# Side-chain swaps in a minibinder for a YbgC/FadM family acyl-CoA thioesterase

The target is a YbgC/FadM family acyl-CoA thioesterase: MRGVCNPGGRMTEAPRQGTNWPDLSGRVGEAGHVLPVRVYFEDTDFSGSCYHATYLRWCERGRSDFLRLLGVHHNKLADGSLTGEPSVFAVRRLKAEFLRAARIDEELEVHTDYGTFTKATITLTQHILRGGERVFELEVQCVLLSLSGRVLRLPPALVARLTR

The starting minibinder is: MTLRSDELGVEIVVEVERDPSGHETIHLEVDFDGESVLGGRSFADFREIFNRIYDLVEAFAAEVRAAS

Predicted complex (target, then binder):
């Protein structure tokens, strides 16, 4: 059953093309989205601790995967097909807490909670767990921008799905 | 430490906090304040800005370790 579904498969989890692995995606649940990650050698500095940038990049991957599972693809934002003009999903503000160092070979979970919508901004709260312990926390305020920098209306379906 | 870049339109705060147990955490805030800050910028420009932010955080963390 590894990504193959012959009879009446689950429509929301159609088989992925070009992969022999079960899934590259995170999971959406009651609280939001979870993406598993592993610390590789390239993620760590000479001391064996993860670079601080790594946590932020993992959280960005978590947000991107969450959006993709909700039907929002970055390439469709960029070509303008989703909003009627070329656009980019941008971080306006972030607050991060680097709580504990993650180390080589550790397995972590990137959690992205459903967010809150205020005017044209969606605020998402994220955290990274190592065996149930928080190692990183992030609050990010996101907006949708035209290429001229004008704040665009977020698609109502996206807002509804990210805030529930 | 607070840094502002008028060219980039960004304010960055990087701080160390020590709780009562002596455990240290690093706090980072980034704020792209103002509508004109984001205008006309490409994805490559945003990547460059964040790479510079990441470099600042790493340098600050290294200074904190050297001072402790």
């Amino acid at each position: 059953m590894r990504g193959v579904c012959n009879p009446g498969g689950r429509m929301t989890e159609a088989p992925r093309q070009g992969t022999n692995w079960p899934d590259l995606s995170g999971r959406v649940g009651e609280a939001g989205h979870v993406l598993p990650v592993r610390v590789y050698f390239e993620d760590t500095d000479f001391s064996g601790s993860c670079y601080h940038a790594t946590y932020l990049r993992w959280c960005e991957r978590g947000r991107s995967d969450f959006l993709r599972l909700l039907g929002v693809h970055h390439n469709k934002l960029a070509d303008g097909s989703l909003t009627g003009e070329p656009s980019v999903f941008a971080v306006r503000r972030l607050k991060a807490e680097f709580l504990r160092a993650a180390r080589i070979d550790e397995e972590l979970e990137v959690h992205t909670d459903y967010g809150t919508f205020t005017k044209a901004t969606i605020t998402l709260t994220q955290h990274i767990l190592r065996g149930g312990e928080r190692v990183f926390e992030l609050e990010v305020q996101c907006v949708l921008l035209s290429l001229s920098g004008r704040v665009l209306r977020l698609p109502p379906a996206l807002v509804a799905r990210l805030t529930r | 430490m607070t840094l502002r870049s008028d060219e980039l339109g960004v304010e960055i705060v990087v701080e160390v906090e020590r709780d009562p147990s002596g455990h240290e955490t690093i706090h980072l805030e980034v704020d792209f304040d103002g509508e004109s800050v984001l205008g006309g910028r490409s994805f490559a420009d945003f990547r460059e800005i964040f790479n510079r932010i990441y470099d600042l955080v790493e340098a600050f963390a290294a200074e904190v370790r050297a001072a402790s």

All structures and binding effects here are predicted by computation, not measured.

1. How would L28D change the binder's engagement with the target? It weakens predicted engagement, so the start remains the working design. Binder Leu28, in strand 3, rests against target Leu94 and Phe98 and pairs backbones with Ala96. Asp28 hydrogen-bonds to target His52 and pairs with Phe98 instead, and the pose shifts. A charge probably suits this greasy patch poorly.

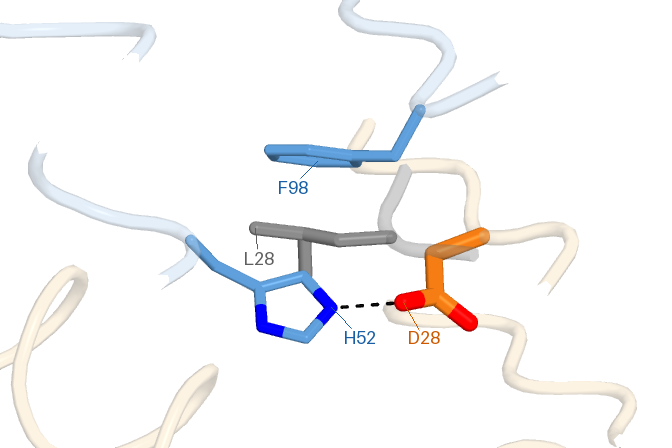
L28D with target His52 and Phe98, the old binder laid onto the new pose (old side chain gray, new orange, target residues blue). Each close-up shows one of several predicted models, with close polar atoms joined by dashes; a bond that most other predictions lack is treated as absent in the text.

2. Do V30D, D31E and G39S strengthen the binder's hold? No, predicted binding gets far weaker. Binder Val30 lies against target Leu94, Asp31 forms a salt bridge with target Arg93, and loop residue Gly39 grazes target Ser148 and Gly149. The mutant cannot be placed reliably. Charge beside Leu94 is a plausible cause, though no swap is isolated.

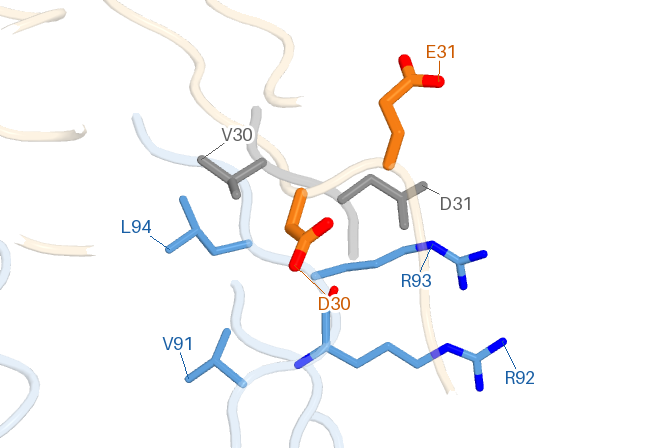
V30D and D31E laid onto the earlier pose, with target Val91, Arg92, Arg93 and Leu94.

3. Is binding lower or higher after Y54K? Far lower, by prediction. Binder Tyr54, in helix 2, nestles against Ala53, Leu56 and Arg57 on a target helix. With lysine, no dependable pose emerges. Losing the broad ring and bringing a positive charge near Arg57 may both hurt.

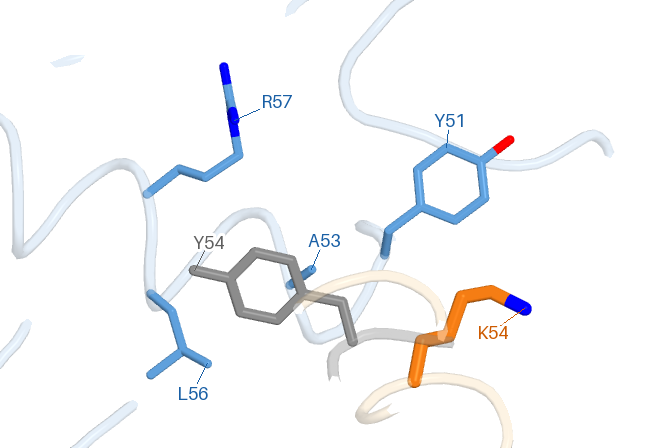
Y54K with target Tyr51, Ala53, Leu56 and Arg57.

4. How would A61N alter engagement? It is predicted to weaken it. Both alanine and asparagine at this helix 2 position only brush target His52. Elsewhere, binder Arg47 comes near the like-charged target Arg57, and binder Phe50 leaves target Val91. The local contacts do not explain the loss.

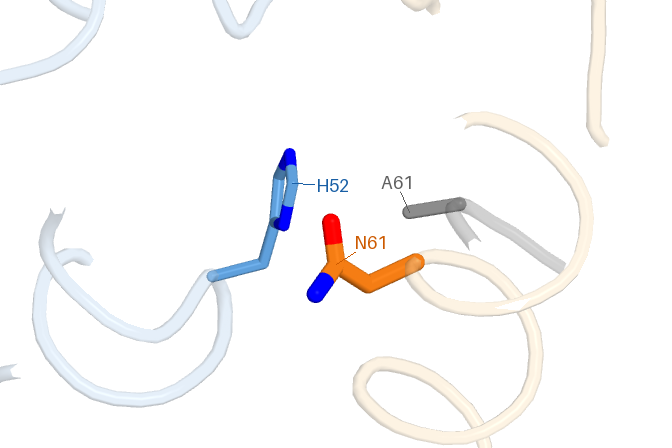
A61N beside target His52.

5. Does G34V strengthen the hold? Yes, modelled binding strengthens, and the swap joins the working design. Binder Gly34, in helix 1, has no lasting target contact, whereas valine reaches target Leu145. Binder Phe43 also gains contact with target Ala78 and Pro86, although some packing elsewhere is lost. Covering the hydrophobic leucine is a likely benefit.

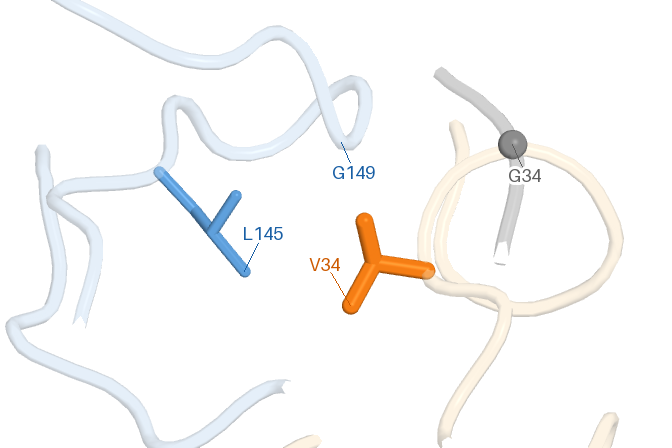
G34V with target Leu145 and Gly149, the old binder laid onto the new pose.

6. Is binding lower or higher after E58N? Higher in the prediction, and the swap is kept. In binder helix 2, Asn58 preserves glutamate's hydrogen bonds to the backbone of target His52 and Ala53, while its packing moves from His52 to Ala53. Binder Tyr54 gains a hydrogen bond to target Glu60. A shorter, neutral group may fit this target helix better.

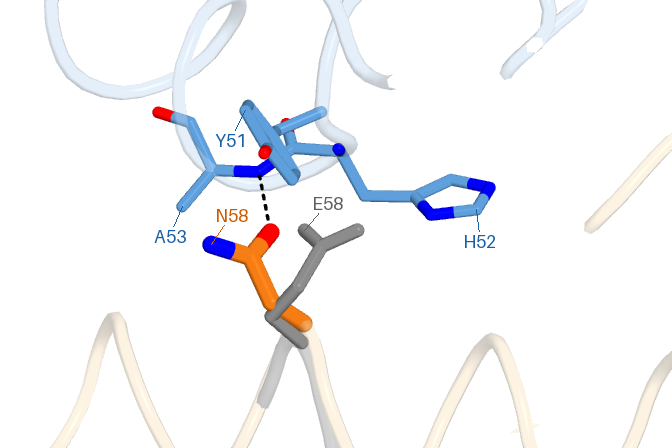
E58N with target Tyr51, His52 and Ala53.

7. How would I26L, E35L and F50K change engagement? They leave computed engagement about the same and are not kept. Binder Leu26 meets target His52 and Phe98 as isoleucine does. Binder Leu35 loses glutamate's contact with target Val151, while Lys50 forms a salt bridge with target Glu60, which gives up its bond to binder Tyr54. Gains and losses may cancel.

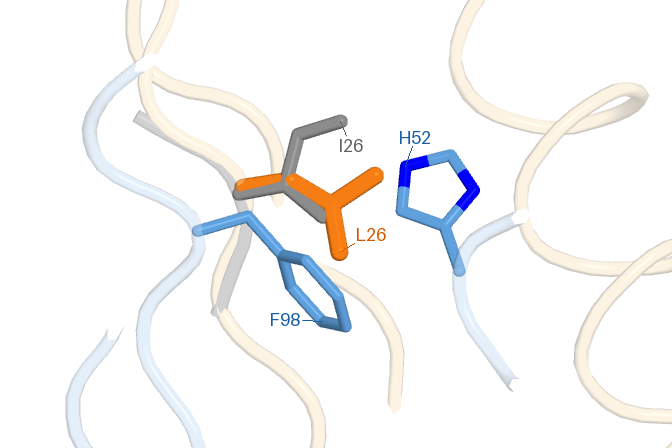
I26L with target His52 and Phe98.

8. Do D31M, F32L and F43W strengthen the hold? No, predicted binding stays roughly where it was, and the working design stands. Binder Met31 and Leu32 add packing against target Arg93 and Arg92, respectively. In helix 2, Trp43 hydrogen-bonds to the backbone of target Ala78 but loses phenylalanine's contacts with target Pro86 and Leu147, so the larger ring seems to trade some contacts for another.

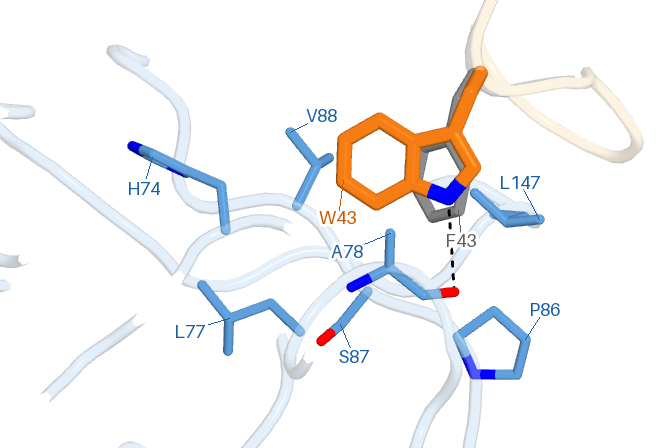
F43W with target Ala78, Pro86, Ser87, Val88 and Leu147.

9. Is binding lower or higher after I26S, L28V and N58W? Much lower, as modelled. Binder Ser26 and Val28 keep their backbone pairing, but serine stops packing against target His52 and Phe98, and valine against target Leu94 and Ala96. Binder Trp58 lacks asparagine's bonds to the target backbone. Any of these could matter, and strand pairing alone appears unable to compensate.

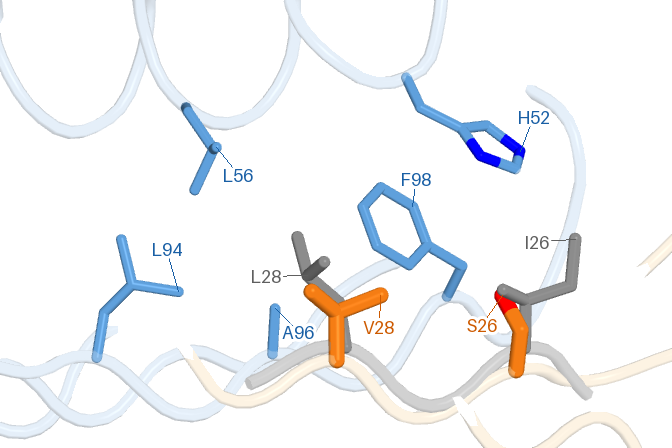
L28V and I26S with target His52, Leu56, Leu94, Ala96 and Phe98.

10. How would T2R, F32V and A61I change engagement? They strengthen predicted engagement, and all three enter the working design. Binder position 2, in strand 1, makes no consistent target contact either way, and Val32 retains the backbone bond to target Arg92. Binder Ile61 touches target His52, as alanine does by this stage, and also reaches Phe98. That added hydrophobic contact may help, but its share cannot be separated.

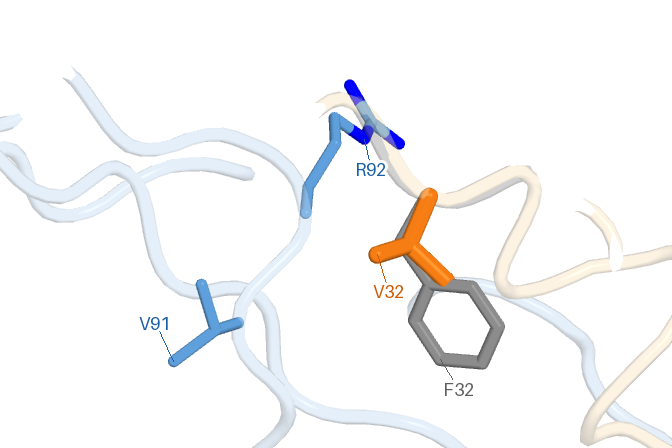
F32V with target Val91 and Arg92.

11. Does H27Y tighten the hold? No, computed binding is roughly unchanged, so histidine stays. Binder His27, in strand 3, lies against target Glu97 and hydrogen-bonds to it. Tyrosine keeps only the packing, which suggests that the bond contributes little.

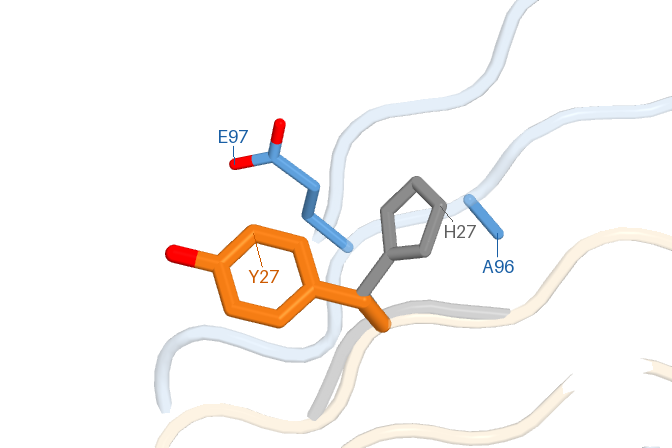
H27Y with target Ala96 and Glu97.

12. Is binding lower or higher after H27K, F43M and N58L? It is predicted to be lower. Binder Lys27 loses the hydrogen bond to target Glu97, and Met43 misses target Pro86 and Ser87. Binder Leu58 still touches target Ala53, but its side chain cannot hydrogen-bond to the backbone there. Losing that polar anchor or the ring at binder position 43 could account for the decline.

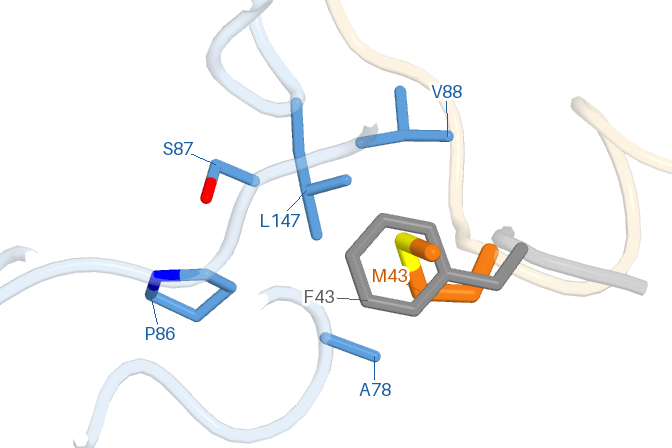
F43M with target Ala78, Pro86, Ser87, Val88 and Leu147.

13. How would H23R, F46Y and F50K affect engagement? They leave it essentially unchanged in the prediction, and the mutant is set aside. Binder Arg23 loses histidine's hydrogen bonds to target Leu99 and Arg100 and puts like charge near the latter. In helix 2, Tyr46 keeps target Val88 but loses Ala90, while Lys50 again forms a salt bridge with target Glu60, perhaps offsetting the losses.

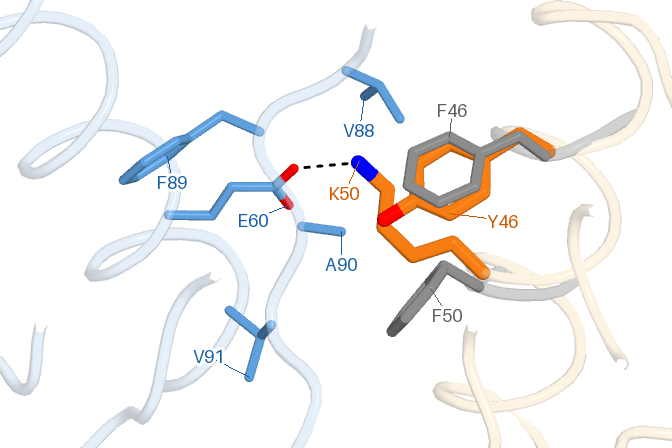
F46Y and F50K with target Glu60, Val88, Ala90 and Val91.

14. Do H27K, L28W and G39H strengthen the hold? No, modelled binding gets far weaker. Binder Trp28 reaches target Leu56 and Phe136, but both it and binder Ile61 lose target Phe98. Binder Lys27 drops the bond to target Glu97, while His39 gains one to the backbone of target Ser148. Tryptophan may be too bulky here, though the accompanying swaps leave that uncertain.

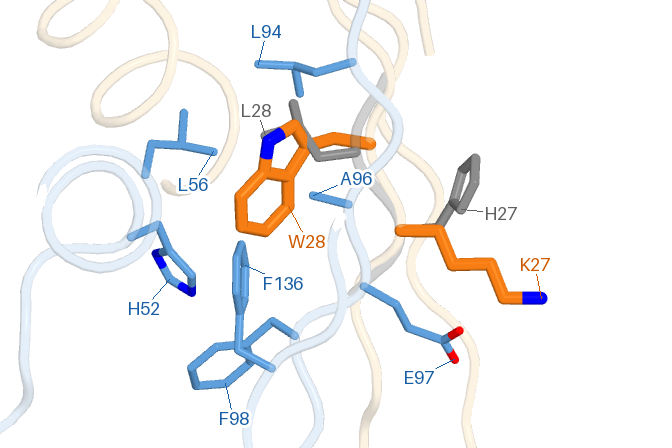
L28W and H27K with target Leu56, Leu94, Ala96, Glu97, Phe98 and Phe136.

15. Is binding lower or higher after E35R? Neither; it is predicted to be essentially the same, and glutamate stays. Binder Glu35, in helix 1, leans on Gly149 and Val151 in a target loop, whereas arginine only skims Gly149. Neither that packing nor the sign of the charge seems important.

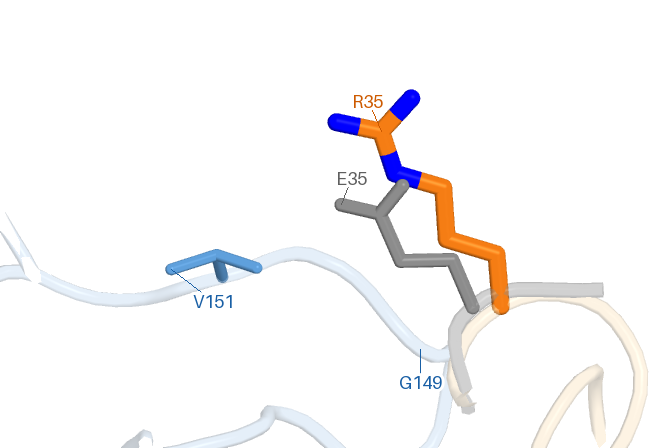
E35R with target Gly149 and Val151.

16. How would E29I change engagement? It leaves predicted engagement about level and is not adopted. Both side chains lie against target Lys95 from binder strand 3, and in the mutant binder His27 loses its bond to target Glu97. An acid opposite this lysine appears dispensable.

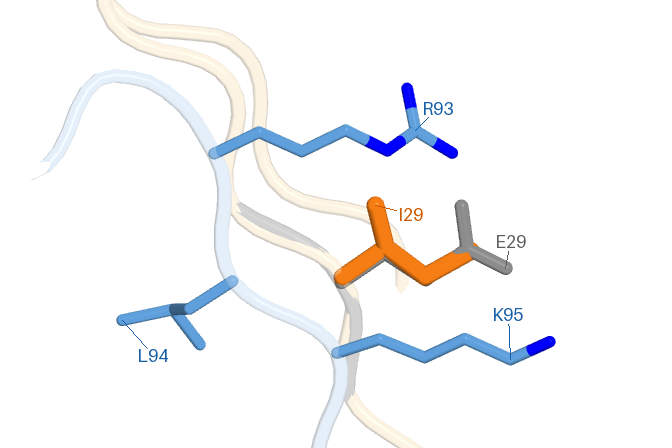
E29I with target Arg93, Leu94 and Lys95.

The best design in the series carries T2R, F32V, G34V, E58N and A61I. It has a confidently modelled interface and is predicted to bind far better than the start.

Its sequence is: MRLRSDELGVEIVVEVERDPSGHETIHLEVDVDVESVLGGRSFADFREIFNRIYDLVNAFIAEVRAAS

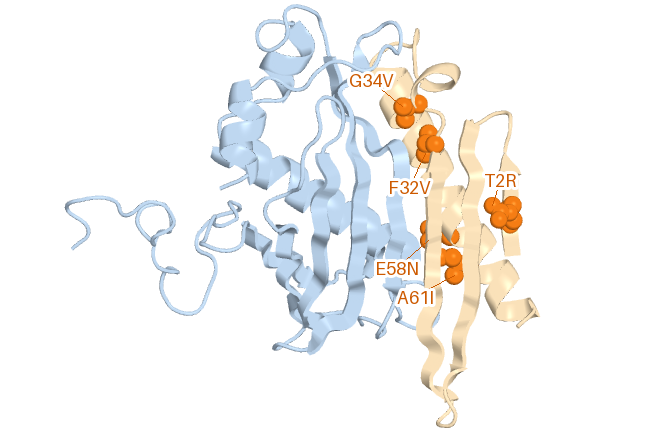
The final complex, with the target pale blue, the binder pale orange and side chains that differ from the start as orange spheres.

The predictions favor a binder whose strand 3 pairs with the target backbone at Arg92, Leu94, Ala96 and Phe98. Along it, medium-sized hydrophobic side chains, the binder's Ile26, Leu28 and Val30, cover the patch around target Leu94 and Phe98. Binder Val34 adds cover on target Leu145.

In binder helix 2, they favor aromatic Tyr54 against target Ala53, Leu56 and Arg57, and short, polar Asn58 bonded to the backbone of target His52 and Ala53. Binder Phe43 near target Val88 and Ile61 near target Phe98 also look suitable, though neither is tested alone. Binder positions 27, 29 and 35 tolerate the single swaps tried.

The predictions argue against aspartate at binder position 28, lysine at 54 and asparagine at 61. On the less certain evidence of combined swaps, they also discourage charge at 30, serine at 26, a smaller or much larger residue at 28, and hydrophobic replacements at 58.